# Editing a minibinder against a sugar epimerase

The starting design was a 90-residue helical minibinder, modelled against the strands and loops of dTDP-4-dehydrorhamnose 3,5-epimerase from Acidimicrobiia.

Target: MKATRSDAAGFAEVHEAYFSRVDPDAVRAWKRHSEMTVNVVVPVGHVRFVVAVDDETFQEFDLGPEHDYGRLTIEPGIWFGFKGGEEGGLVLNLANILHRPDEADGAELEHFDYIW

Starting design: HLNFSRRAFELIAEAALNLAEEAEEEGASEKELRDLRTALSFIENAFADYVRRNPALSEEMRRFLRRLSRRLRELRKRVDKLLEEARARQ

Predicted starting complex, target first:
Amino acid sequence: MKATRSDAAGFAEVHEAYFSRVDPDAVRAWKRHSEMTVNVVVPVGHVRFVVAVDDETFQEFDLGPEHDYGRLTIEPGIWFGFKGGEEGGLVLNLANILHRPDEADGAELEHFDYIW
Amino acid sequence: HLNFSRRAFELIAEAALNLAEEAEEEGASEKELRDLRTALSFIENAFADYVRRNPALSEEMRRFLRRLSRRLRELRKRVDKLLEEARARQ
């Protein structure tokens, strides 16, 4: 299971779409969905998404008009978090299922040894 | 090749409307209004780009997307007015 950046075809279904504001330097981690495939773009500002590949390995994606303007896809089962840049950002979330609390897990920042 | 359904386009437009409604109800700052305007322009451009990249779209789908784009443009015009009003209070 992997997170990928793409402007390629292949996302066939959106069941929920919403904007989330991320305040400057605000960190939200760690989250994992058991069913949802997450697609995000950052049309305003800068948000760094971080995906835990394993307990010691991380992938970083800096999204925003002056960074990587592509779409990030995070498949189910992957732990991820994000941090707002110096001016924060707006995230457009495109999800393939309606949000349900019981399909998502949360963990404290110390769950992984990533330095934000 | 993004293959979005009619429902997906409606949901994205609804997300934009909800963002604008929150800004109006909570009294958005000038920065928040500029950010909102930028996000709306992003959606308008994304829809236009989708039509350009998919020349085989049915006439029904083209008409639907034109109508939806018009609604988004009207929303952006409303945000422009809010920005003018915010600046006039300075």
């Amino acid at each position: 299971m992997k997170a990928t950046r793409s402007d390629a075809a292949g996302f066939a279904e959106v069941h929920e779409a919403y904007f989330s504001r991320v305040d400057p330097d605000a960190v939200r981690a760690w989250k994992r969905h058991s069913e949802m495939t997450v697609n995000v773009v950052v049309p305003v500002g800068h948000v760094r998404f971080v995906v835990a590949v394993d307990d010691e390995t991380f992938q970083e994606f800096d999204l925003g008009p002056e960074h990587d303007y592509g779409r990030l896809t995070i498949e189910p089962g992957i732990w991820f978090g994000f941090k707002g840049g110096e001016e924060g950002g707006l995230v457009l979330n495109l999800a393939n299922i309606l949000h349900r609390p019981d399909e998502a897990d949360g963990a404290e920042l110390e769950h992984f040894d990533y330095i934000w | 090749h993004l293959n979005f359904s009619r429902r997906a386009f409606e949901l994205i437009a609804e997300a934009a409307l909800n963002l604008a409604e929150e800004a109006e109800e909570e009294g958005a700052s000038e920065k928040e209004l500029r950010d909102l305007r930028t996000a709306l322009s992003f959606i308008e451009n994304a829809f236009a780009d989708y039509v350009r990249r998919n020349p085989a779209l049915s006439e029904e789908m083209r008409r639907f997307l034109r109508r939806l784009s018009r609604r988004l443009r009207e929303l952006r015009k409303r945000v422009d007015k809010l920005l003018e009003e915010a600046r006039a209070r300075q």

Helix 1 laid A8, L11, I12, A15 and L19 across target V14, H15, A17, F19 and L94. On helix 2, A39 and I43 also met target F19, F42 rested on target V41, P43 and Y69, and D35 formed a salt bridge with target R21.

All structures and outcomes came from computational prediction, not measurement. Each mutant was compared with the template, the best design so far. Residues belong to the binder unless marked as the target's.

## The helical face and its surroundings

The first mutant combined L19E and S69T. L19 had touched target F19, while S69, on helix 3, had no steady contact. The edits compromised predicted affinity. E19 still met target F19, but a charged carboxylate probably suited that ring less well than leucine.

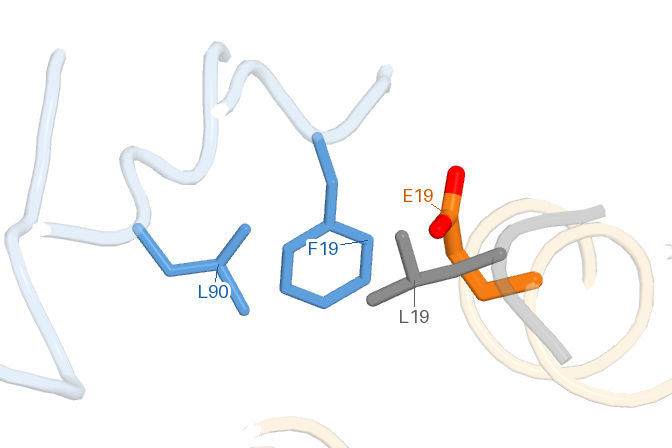
L19E beside target F19 and L90, with the old side chain gray, the new one orange and target residues blue. Throughout, dashed lines are the polar contacts of just the one model drawn; only those that persist from model to model count as bonds in the text.

E21L on helix 1 and K77A on helix 3 replaced residues without lasting target contacts. This mutant's predicted binding paralleled the template's. Neither new residue engaged the target, and contacts gained near the binder's N-terminus brought no evident benefit.

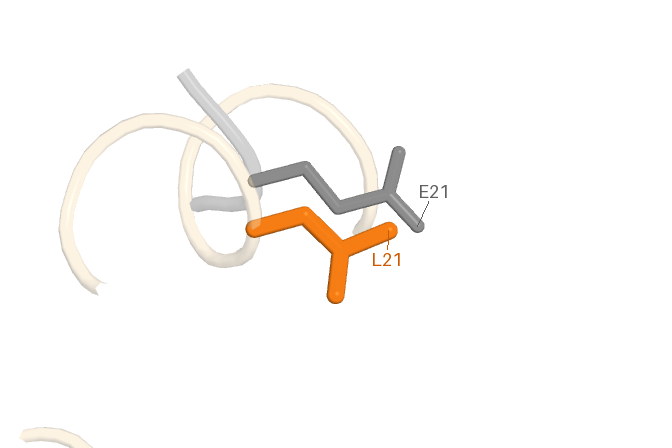
E21L, with no target residue near enough to draw.

I12V shortened a side chain touching target L94, while F42W enlarged the ring on target V41, P43 and Y69. In a word, the prediction was neutral. W42 added a hydrogen bond to target Y69, but V12 only grazed target A17, L92 and L94, so a gain and a loss may have cancelled.

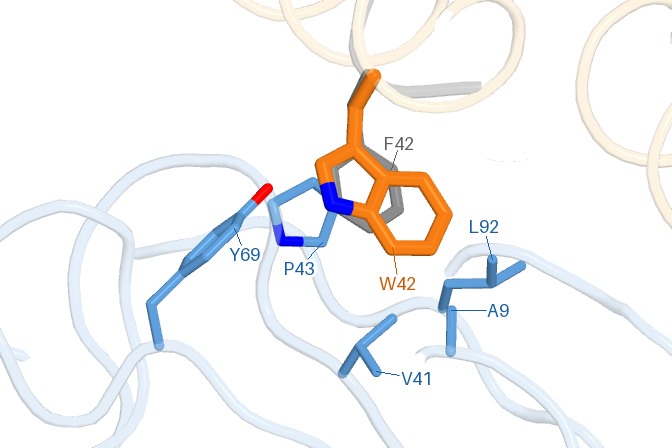
F42W among target V41, P43, Y69 and L92.

L19E again replaced the leucine on target F19, now alongside R71E at a noncontacting helix 3 position. With these edits, predicted binding suffered. E19 stayed against the ring and E71 found no partner. Two setbacks sharing L19E suggested that charge was unwelcome there, although neither isolated it.

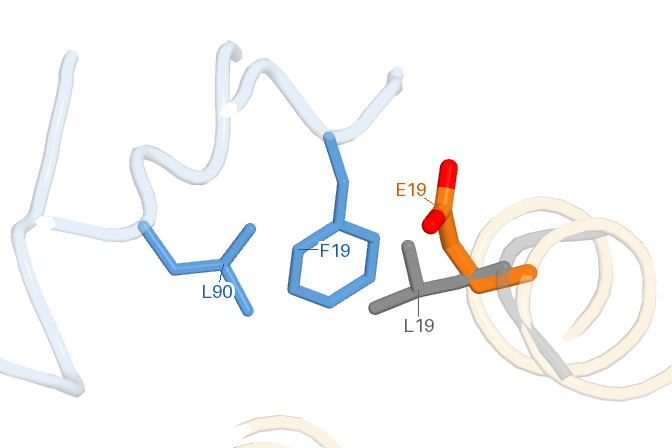
L19E next to target F19 and L90.

## Helix 2 along the target's aromatic rings

F42W, over target V41, P43 and Y69, was next paired with A46E, one turn along, where alanine had made no steady contact. The pair boosted predicted affinity and became the template. W42 also reached target L92, and both new residues hydrogen-bonded to target Y69. Broader packing and polar partners for that tyrosine plausibly helped together.

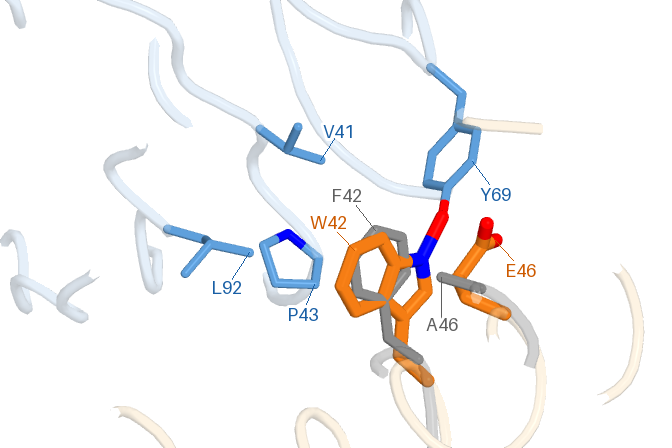
F42W and A46E with target V41, P43, Y69 and L92.

A39V and I43M changed two residues resting on target F19. The mutant underperformed the template in modelled binding. V39 kept its contact, but M43 only brushed the ring. Branched valine may have crowded the site, or flexible methionine may have fitted loosely.

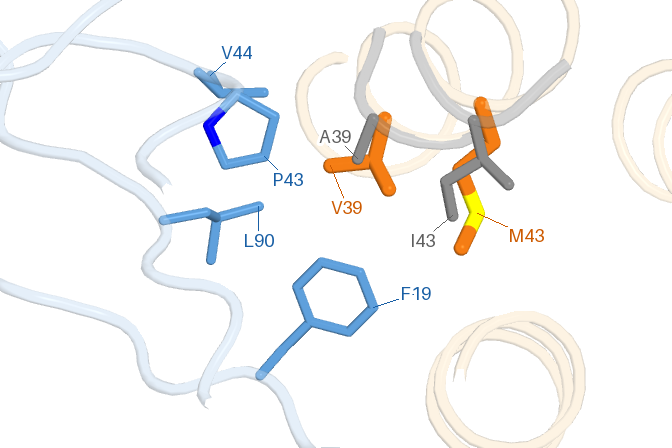
A39V and I43M near target F19, P43, V44 and L90.

## The target strand from H15 to R21

On helix 1, R7E reversed a charge that skimmed target V14, and A15L enlarged a residue lying on target A17, Y18 and F19. The predicted verdict was far worse. The binder could not be placed reliably, leaving no contacts to interpret, though leucine may have been too bulky for alanine's space.

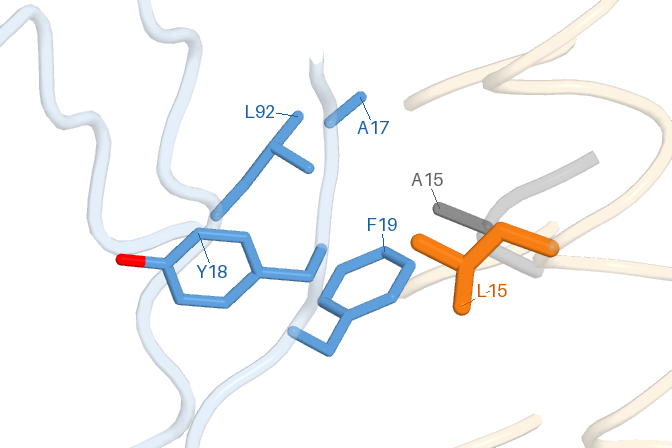
A15L with target A17, Y18, F19 and L92.

L19I reshaped the side chain on target F19 and L90, while D35K replaced the acid that paired with target R21 and touched target V44. Here predicted binding suffered severely. No trustworthy pose emerged, but repulsion between lysine and the target's arginine was a reasonable suspect.

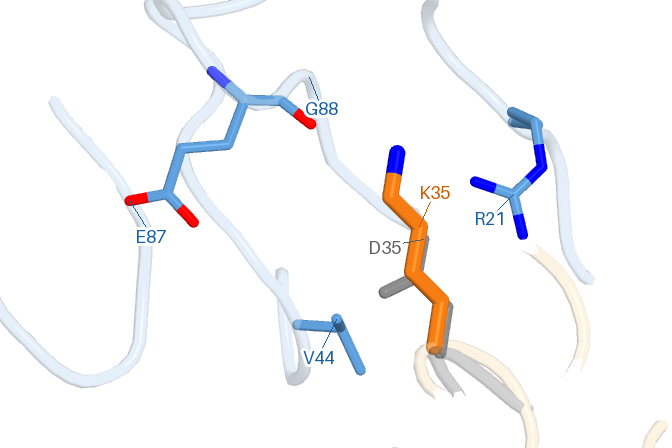
D35K, laid onto the template's pose, near target R21, V44, E87 and G88.

F4Y added a hydroxyl to the N-terminal loop ring touching target F11 and L94, and I43M revisited the contact with target F19. These edits compromised computed affinity. Y4 retained only target L94, while M43 still met target F19. Either the lost aromatic contact or methionine's flexibility could have been responsible.

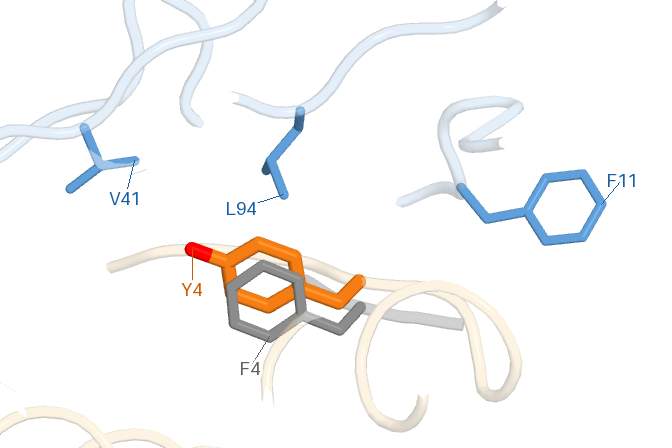
F4Y beside target F11, V41 and L94.

D35W replaced the partner of target R21, and W42M removed the ring on target V41, P43, Y69 and L92. Predicted binding fell far below the template's. The binder shifted: W35 lay on target V44 and E87 through G89 without a salt bridge, and M42 kept only target P43 and Y69. The new packing apparently could not repay those losses.

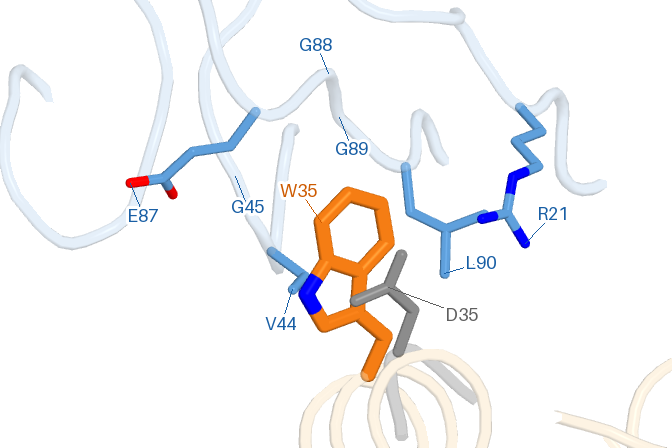
D35W near target R21, V44, E87, G88 and G89.

## The N-terminal loop and early helix 1

L2I and R7K were conservative edits to residues that touched target V41 and grazed target V14, respectively. Summed up in a word, the prediction was neutral. I2 preserved the packing, as similar chemistry might suggest, and K7 hydrogen-bonded to target H15 without evident benefit.

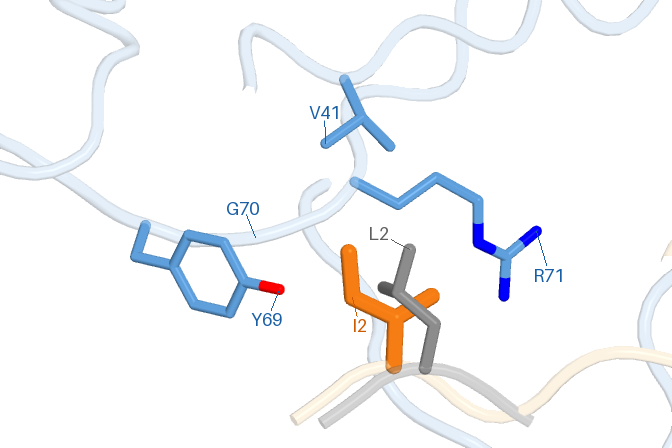
L2I with target V41, Y69, G70 and R71.

H1S replaced a histidine that brushed target D7, and A8L enlarged the alanine on target V14. With this pair, predicted binding improved, and both edits joined the template. S1 had no steady contact, while L8 stayed on target V14. Leucine may have buried more nonpolar surface, although L2 and I12 each lost packing and neither edit was tested alone.

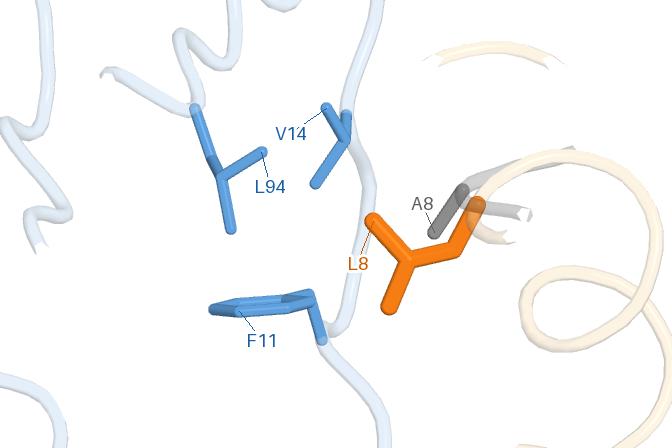
A8L beside target F11, V14 and L94.

## The nonpolar patch and its edges

E32D shortened a helix 2 acid that lay against target R21 in a salt bridge, while W42F shrank the ring on target V41, P43 and L92. The edits compromised expected affinity. In a shifted pose, D32 kept the bridge without the packing, and F42 met target V41, P43 and Y69 but missed target L92. Reduced reach was a plausible cause.

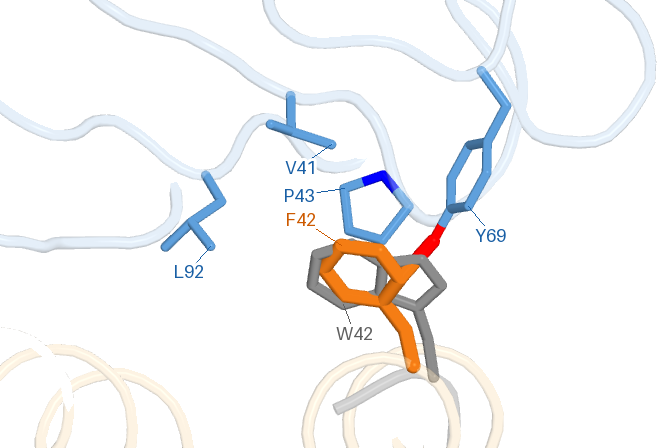
W42F among target V41, P43, Y69 and L92.

I12M changed the helix 1 residue on target L92, and L57D put an acid at a loop position without steady contacts. This mutant outperformed the template in predicted binding and replaced it. M12 still touched target L92 and D57 remained unengaged, but the binder shifted, bringing L2 onto target D7, V41 and Y69. That resettling may have helped, though the contacts did not reveal which edit caused it.

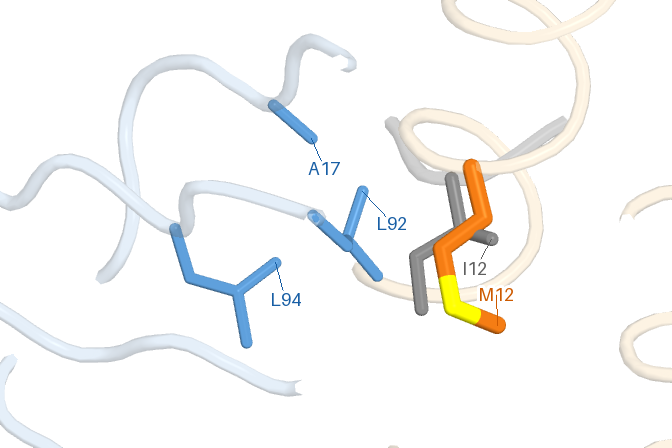
I12M with target A17, L92 and L94.

F4L replaced a ring now only skimming target V41 and L94. K31E reversed a helix 2 charge that sat near target R21 and hydrogen-bonded to the backbone of target E87. In a word, the prediction was worse. L4 reached target F11, but E31 lost steady contact and E46 lost its bond to target Y69. Losing those bonds may have outweighed any relief from repulsion.

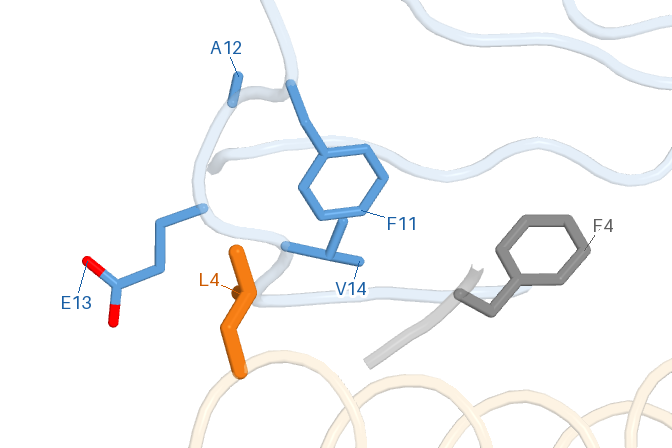
F4L near target F11, A12, E13 and V14, with the old binder laid onto the new pose.

L2M replaced the leucine on target D7, V41, Y69 and G70, while W42E substituted an acid for the ring on target V41, P43, Y69 and L92. For this pair, modelled binding suffered greatly. M2 disengaged, E42 touched only target P43, and K31 and E46 lost their hydrogen bonds. A carboxylate was probably a poor match for this largely nonpolar patch.

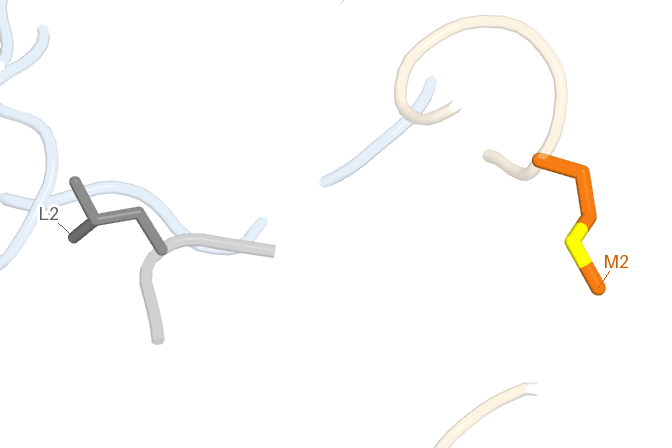
L2M, with the old binder laid onto the new pose and no target residue near enough to draw.

## The whole interface

The best design carried H1S, A8L, I12M, F42W, A46E and L57D. It had a confidently modelled interface and far surpassed the start in predicted binding.

Final design: SLNFSRRLFELMAEAALNLAEEAEEEGASEKELRDLRTALSWIENEFADYVRRNPADSEEMRRFLRRLSRRLRELRKRVDKLLEEARARQ

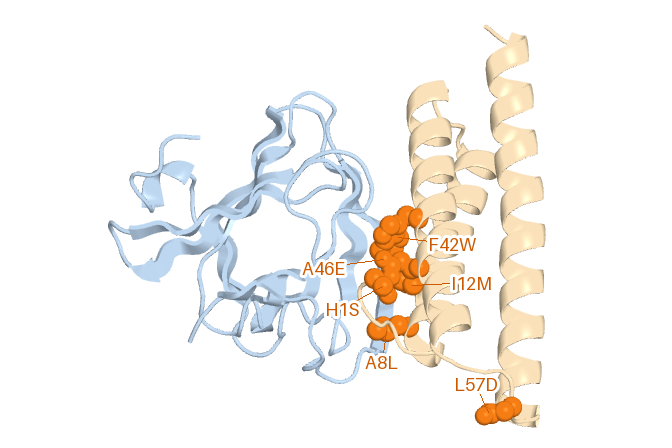
The final complex, with the target pale blue, the binder pale orange and side chains changed from the start as orange spheres.

The predictions favored a large aromatic at binder position 42, preferably tryptophan, covering target V41, P43, Y69 and L92, with E46 also bonding to target Y69. Nonpolar L2, L8, L11, M12 and L19 extended the interface, while small A15 and A39 sat against target F19. At the polar edge, they favored acidic E32 and D35 near target R21, with K31 donating a hydrogen bond to the backbone of target E87.

Because edits came in pairs, these individual preferences remained inferences. Within that limit, the predictions favored keeping isoleucine over methionine at 43 and avoiding acids at 19 or 42, extra bulk at 15 or 39, and loss of the acid at 35.